Student: The target is a bacterial thioredoxin-dependent peroxiredoxin: MTPETVRPPAVGTIAPDFTLQSTIGEPVTLSSFRGYTNVLVAFFPLAFSSTCTAELCDMGTEFDQFVGRGAKLLPVSVDSTYSLVEYKKKYNMPFEMLSDFKREASRAYGVLIEDRFYSNRAYFLVDKNGIVRWSHIEDNPGVKRGNRELLVAIDGLE

The starting design is a 65-residue minibinder: DEEDELIEELVYYFEYILQEDDEEEDEDFERRLEHLEEIVDDPEAKELIELMLKIIEIRKERRQQ

Structure prediction before any mutation:
Amino acid sequence: MTPETVRPPAVGTIAPDFTLQSTIGEPVTLSSFRGYTNVLVAFFPLAFSSTCTAELCDMGTEFDQFVGRGAKLLPVSVDSTYSLVEYKKKYNMPFEMLSDFKREASRAYGVLIEDRFYSNRAYFLVDKNGIVRWSHIEDNPGVKRGNRELLVAIDGLE
Amino acid sequence: DEEDELIEELVYYFEYILQEDDEEEDEDFERRLEHLEEIVDDPEAKELIELMLKIIEIRKERRQQ
């Protein structure tokens, strides 16, 4: 049986919860940030691709600007934890990355590209109440957002 | 179960490579596979990586002819 198509969560709704393995060695649960911090959930297709690496390295270069705005950056892909740990090491990325190896979060957020079986590039800004306040899903996985646009969205949480 | 995830992941890579004969995607996968080959100990995983790298190499040679 094929699962039904899931639509991405609309702005103003509760972000679907997840618990995913992470590159830090501990599972991360999205709802654990409620009451504490805003979260930018950033789905990306596959580790080590040139587009994903450029995007994530840009975020890494400006990591202090995300932290300074009180936002937790959580990149998510379908790569295994093994591959993500090696990816983080190779490029010295300062943030955790989450492994959606079972595709459960990508499917719940409606961003899984079913015939390729990996996630589109997509961003969901979740506030301290667990509410999606801003989102963007690219038309295809080869398109990325610049940090300025992401930081502007985070500034809008004021 | 975690050992199975590595093999399963490599099978997904194989399927991605087979779906499209695309030079840019092949270069991305080649870079990934060369990195993984350096650090993976599992012989079955190494065999899959080498097979995929060979497919990419054959495609590269065809493009030059």

How does it sit?

Tutor: Every structure and outcome here is a computed prediction, with no experiment behind it. The binder's first helix runs past target F101, S80 and F117. Its second follows the target loop from L46 to S50 and reaches Y82, E86 and K90.

Student: Round one makes E9Y and D28F. Binder E9 hydrogen-bonds to target S80 and S83, touches F101 and lies near the like-charged D79. Binder D28 touches S49 and hydrogen-bonds to S50. What's the binding outcome?

Tutor: A large predicted reduction, with no reliable placement on the target. Both mutations replace hydrogen-bonding acids with rings, and either could be responsible.

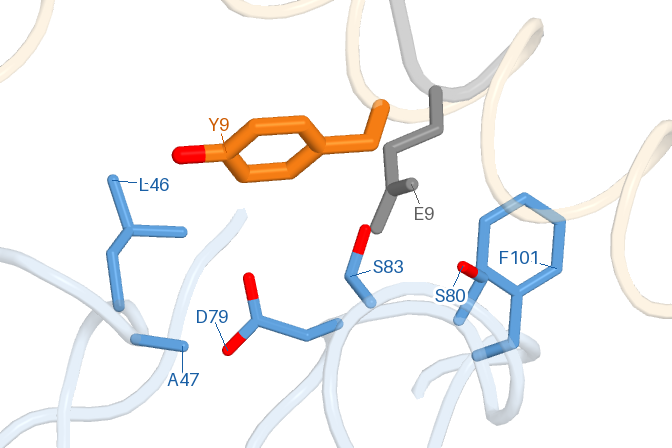
E9Y (old side chain gray, new orange) overlaid on the earlier pose, with target residues including S80 and S83 in blue. Each close-up shows one of several predicted models, with close polar atoms joined by dashes; some don't hold up in repeat predictions, and the text doesn't count them.

Student: Is E9Q with F29H worth synthesizing for tighter binding? Binder F29 rests against target L46.

Tutor: No, it is predicted to bind far worse, and its position becomes uncertain. A charge and a nonpolar contact change together, so I can't separate them.

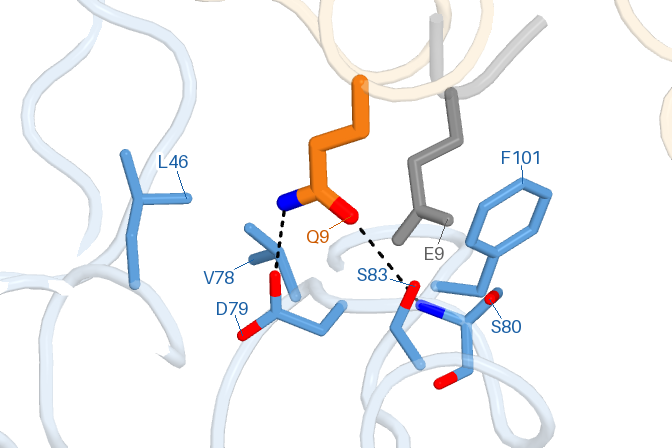
E9Q near target D79, S80 and S83.

Student: Characterise Y13P with H35W. Binder Y13 grazes target D79 and S83, while H35 lies against F48 and K90.

Tutor: Strongly unfavourable in the model, with no dependable pose. Proline may disrupt the first helix, or tryptophan may crowd the interface.

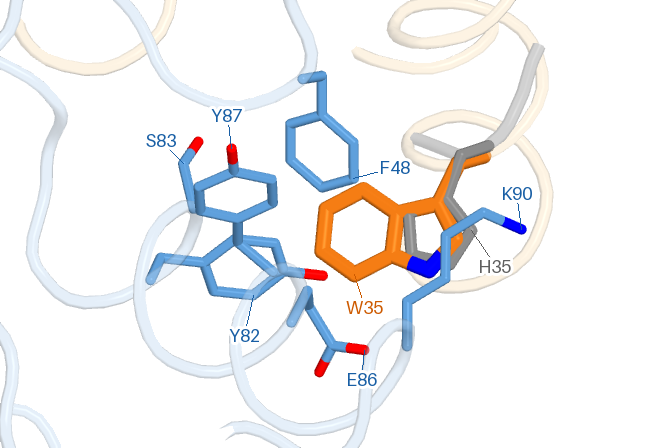
H35W overlaid on the earlier pose, near target F48, E86 and K90.

Student: Binder E20 has no lasting contact with the target. What does E20K do to binding?

Tutor: A reduction is predicted, and the binder no longer docks convincingly. The contacts don't explain why.

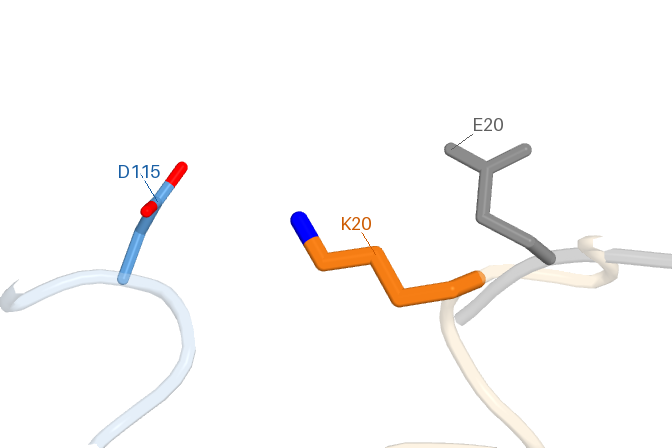
E20K near target D115.

Student: E9L puts a nonpolar residue where E9 bonds to the serines. Is it worth making?

Tutor: No, expect much weaker binding, without a settled pose. Leucine removes the charge near target D79, but probably leaves S80 and S83 without their partner.

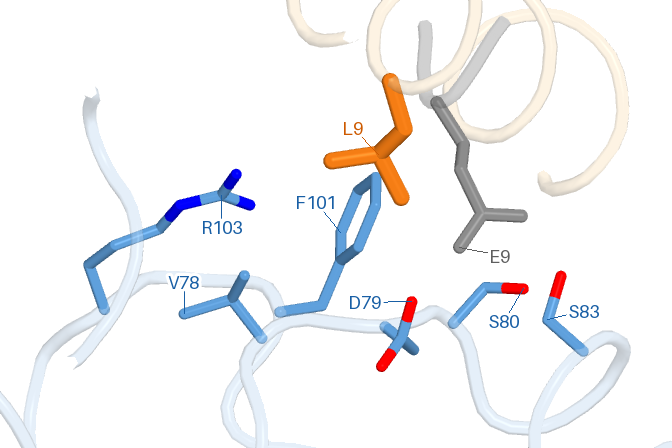
E9L overlaid on the earlier pose, near target D79, S80 and S83.

Student: Characterise Q19E with V40A. Binder Q19 hydrogen-bonds to target R116, and V40 touches Y82.

Tutor: Predicted binding suffers badly, and no clear arrangement emerges. Alanine offers Y82 less surface, and glutamate adds charge to an already acidic binder. Either might matter.

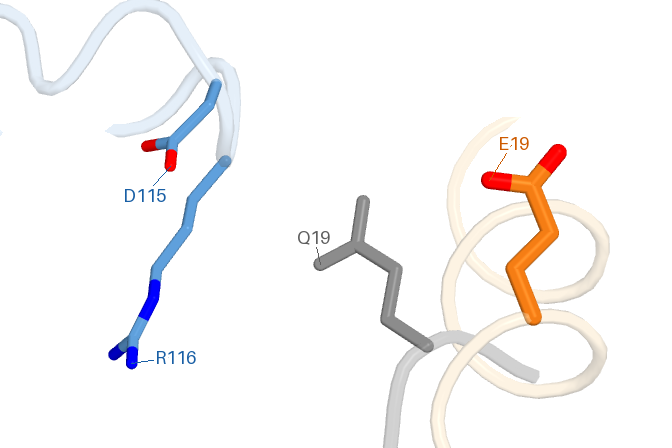
Q19E near target D115 and R116.

Student: What about E9Q alone, at that same serine contact?

Tutor: A large predicted reduction, again with uncertain docking. Glutamine is similar in size and can hydrogen-bond, so the site seems to need the charged carboxylate, a stronger acceptor for serine hydroxyls.

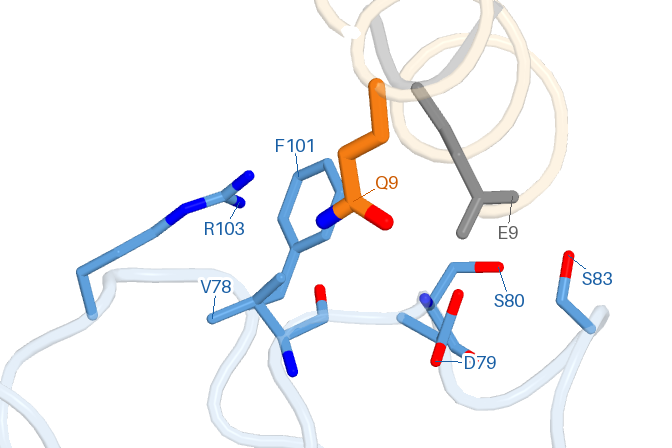
E9Q overlaid on the earlier pose, near target D79, S80 and S83.

Student: Would E9V be worth synthesizing?

Tutor: No, modelled binding is far worse, with no trustworthy pose. Valine's side chain cannot hydrogen-bond, which fits the same explanation. The starting design remains the best design so far.

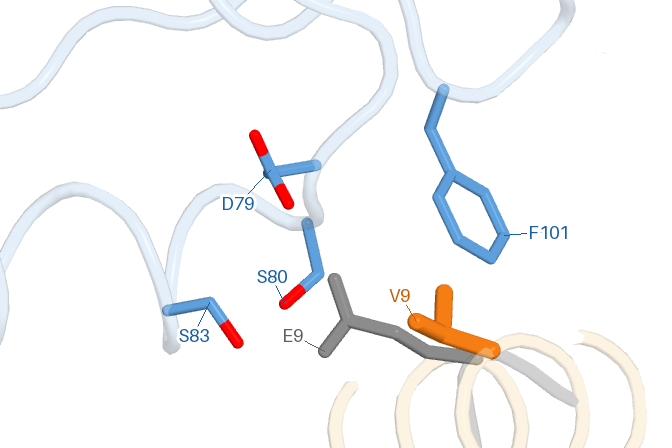
E9V near target S80, S83 and F101.

Student: Characterise E2M. Binder E2, at the start of the first helix, makes no regular target contact.

Tutor: Favourable: predicted binding improves, and E2M is carried forward. M2 settles against target Y82, probably because its flexible nonpolar chain suits the ring. Binder Y12 and Y16 also trade their R103 contacts for R116, and Y16 leaves L46.

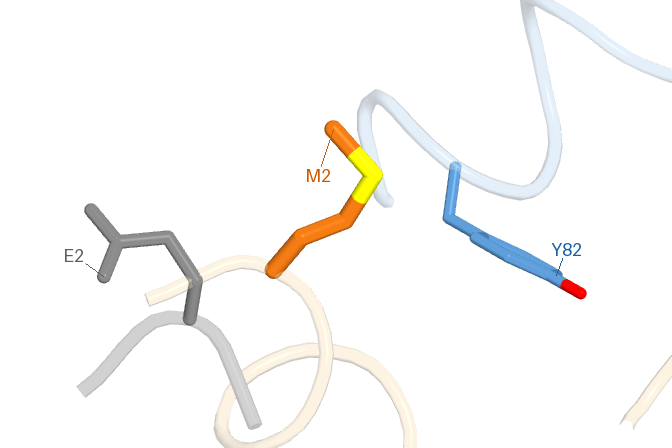
E2M beside target Y82.

Student: Building on that, what's the outcome of D28G? Binder D28 touches target S49 and bonds to the S50 backbone.

Tutor: A predicted reduction. G28 loses both contacts, although binder F29 picks up L46. The missing side chain probably matters, and glycine may also loosen the helix.

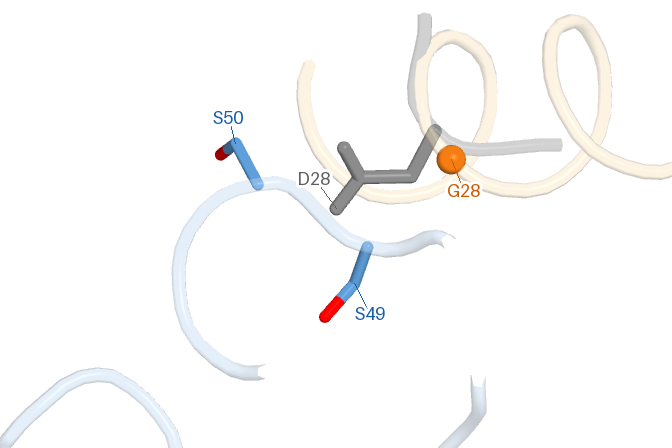
D28G beside target S49 and S50.

Student: Binder L36 leans on target Y82. Is L36N worth making?

Tutor: No, it is expected to bind worse. N36 loses that contact, and new ones from binder F29 to L46 and R32 to S83 don't compensate. Y82 seems to prefer nonpolar neighbours.

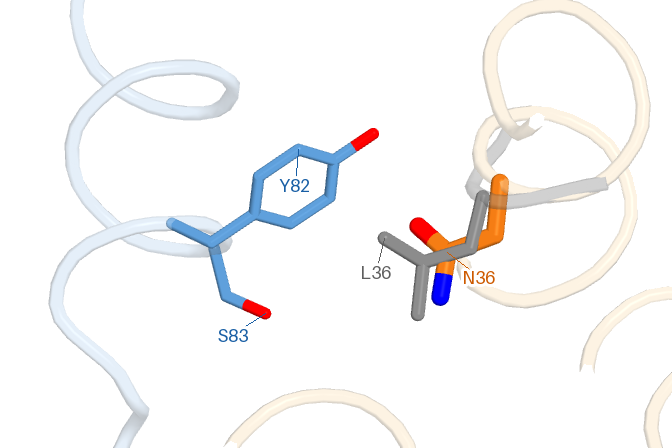
L36N near target Y82 and S83.

Student: Characterise L6P with R31L. Binder L6 touches target Y82, and R31 hydrogen-bonds to the F48 backbone.

Tutor: Very unfavourable by prediction, with no credible docking. Proline could distort the helix, and leucine's side chain cannot make arginine's bond. Their shares are unknown.

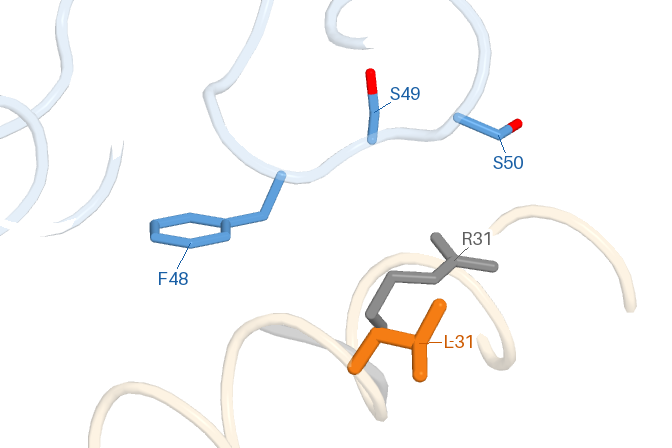
R31L overlaid on the earlier pose, near target F48, S49 and S50.

Student: What comes of E5K with Y12A? Binder E5 lies against target F101, while Y12 touches F117 and bonds to the R116 backbone.

Tutor: A large computed reduction, and the placement becomes unreliable. The reversed charge, the missing ring or both could be the cause.

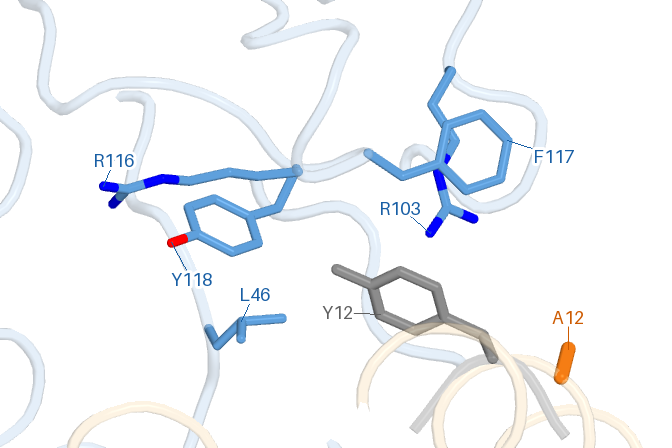
Y12A near target R103, R116 and F117.

Student: Is E9I with R32N worth synthesizing? E9 still holds the serines, and binder R32 touches target L46 and F48 and bonds to the A47 backbone.

Tutor: No, binding is predicted to be far worse, with no settled pose. Losing E9 could suffice, so this says little about R32N.

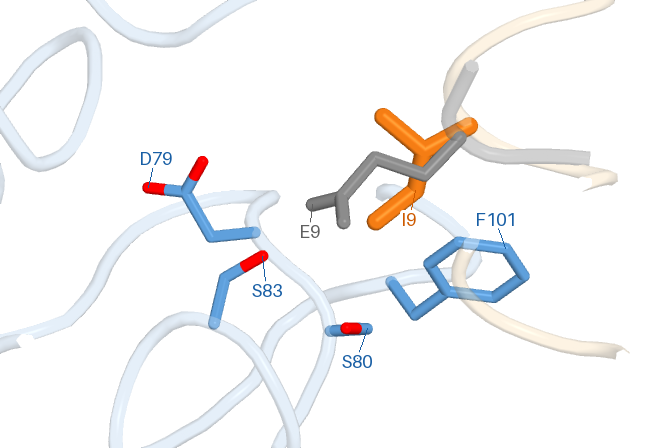
E9I near target D79, S80 and S83.

Student: Characterise E5Y, which puts a ring where E5 meets target F101.

Tutor: Strongly unfavourable in the prediction. Y5 still touches F101. Binder Y12 exchanges its R116 bond for contact with R103, and H35 loses K90. The ring may nudge the binder out of position, but these shifts hardly explain so large a drop.

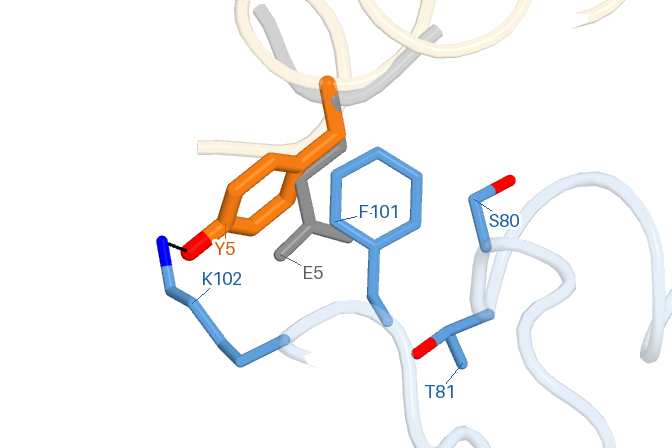
E5Y near target T81, F101 and K102.

Student: What's the outcome of R32F, where R32 meets target L46, A47 and F48?

Tutor: A large predicted reduction, with no convincing pose. Phenylalanine's side chain cannot bond to the A47 backbone, and its rigid ring may fit poorly.

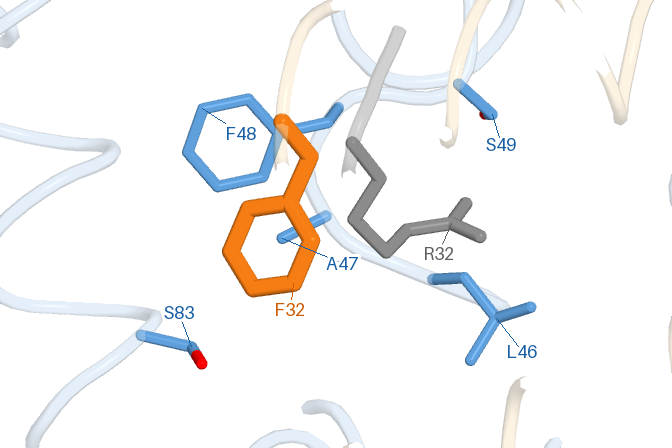
R32F near target L46, A47 and F48.

Student: Binder I39 touches target Y82 and E86. Is I39V worth making?

Tutor: Yes, likely worth it: predicted binding improves, and it joins E2M in the best design so far. V39 keeps E86 and meets Y82 through a backbone hydrogen bond in place of packing. The smaller side chain may let the helix seat more comfortably.

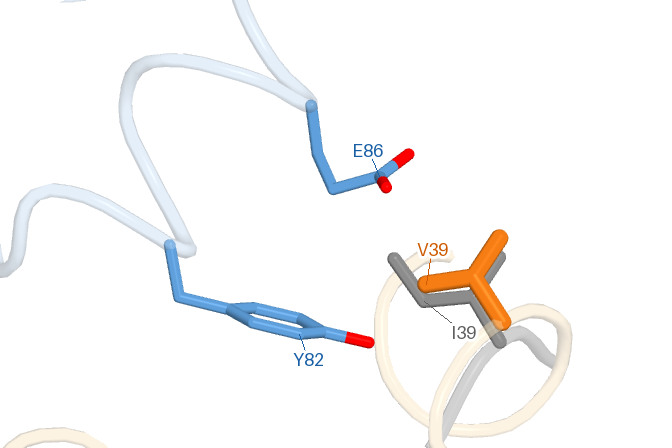
I39V beside target Y82 and E86.

Student: Characterise R32M. Binder R32 now touches target F48 and bonds to the A47 backbone.

Tutor: Unfavourable: modelled binding suffers. M32 keeps F48 but loses the bond, while binder E9 gains contact with D79 and L36 with E86. Together with R32F, this suggests that nonpolar contact cannot replace arginine's hydrogen bonding.

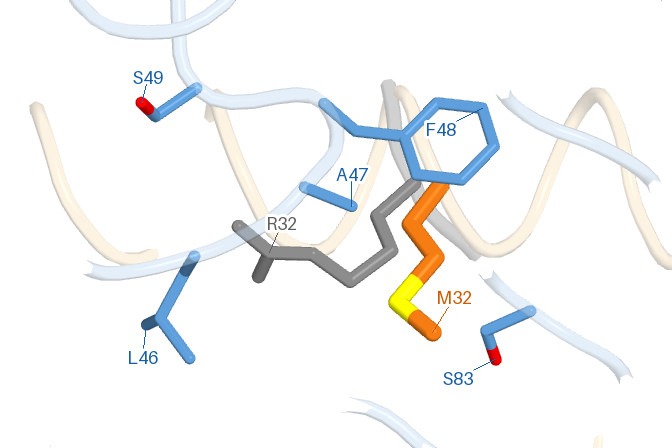
R32M near target A47, F48 and S83.

Student: What about H35T with I55M? Binder H35 touches target F48, E86 and K90 and hydrogen-bonds to E86. I55, in the third helix, has no steady partner on the target.

Tutor: A predicted improvement, and both are kept. T35 retains F48 and K90 but releases E86, and M55 stays off the interface. Binder Y13 gains L46, E24 bonds to S50, and L36 touches E86. E9 loses its packing against S80 and F101, and Y12 its R116 bond. The helices may be settling differently, but neither mutation can be credited alone.

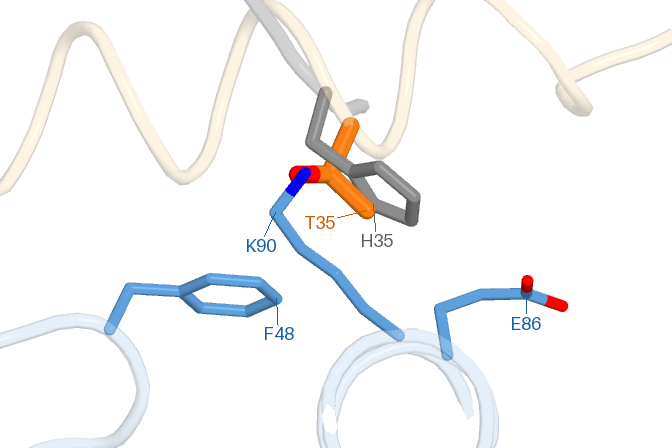
H35T near target F48, E86 and K90.

Student: Which design is best overall?

Tutor: The one carrying E2M, H35T, I39V and I55M. It has a confidently modelled interface and is predicted to bind far better than the start: DMEDELIEELVYYFEYILQEDDEEEDEDFERRLETLEEVVDDPEAKELIELMLKMIEIRKERRQQ

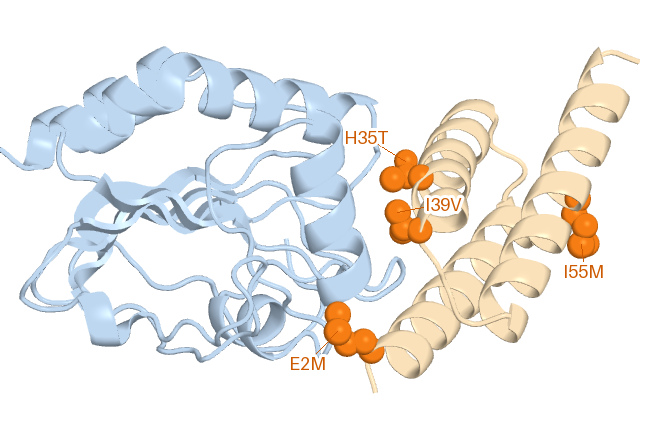
The final complex, with the target pale blue, the binder pale orange and changed side chains as orange spheres.

Student: So what does this target want from a binder?

Tutor: The predictions favor glutamate at binder position 9, bonding to target S80 and S83 despite the nearby D79. Every replacement tried fares far worse. They also favor arginine at 32, which in the final design bonds to A47 and S83 and forms a salt bridge with D79, and aspartate over glycine at 28, facing S50.

Around target Y82 they favor nonpolar side chains: methionine at 2, leucine at 36 and the smaller valine at 39. Binder L6, Y12, R31 and V40 also line the interface, though their roles are never isolated, and threonine at 35 is supported only alongside M55.

They argue against tyrosine at 5, lysine at 20 and, less certainly, prolines in the first helix. Above all, avoid trading the hydrogen-bonding side chains at 9 and 32 for nonpolar ones.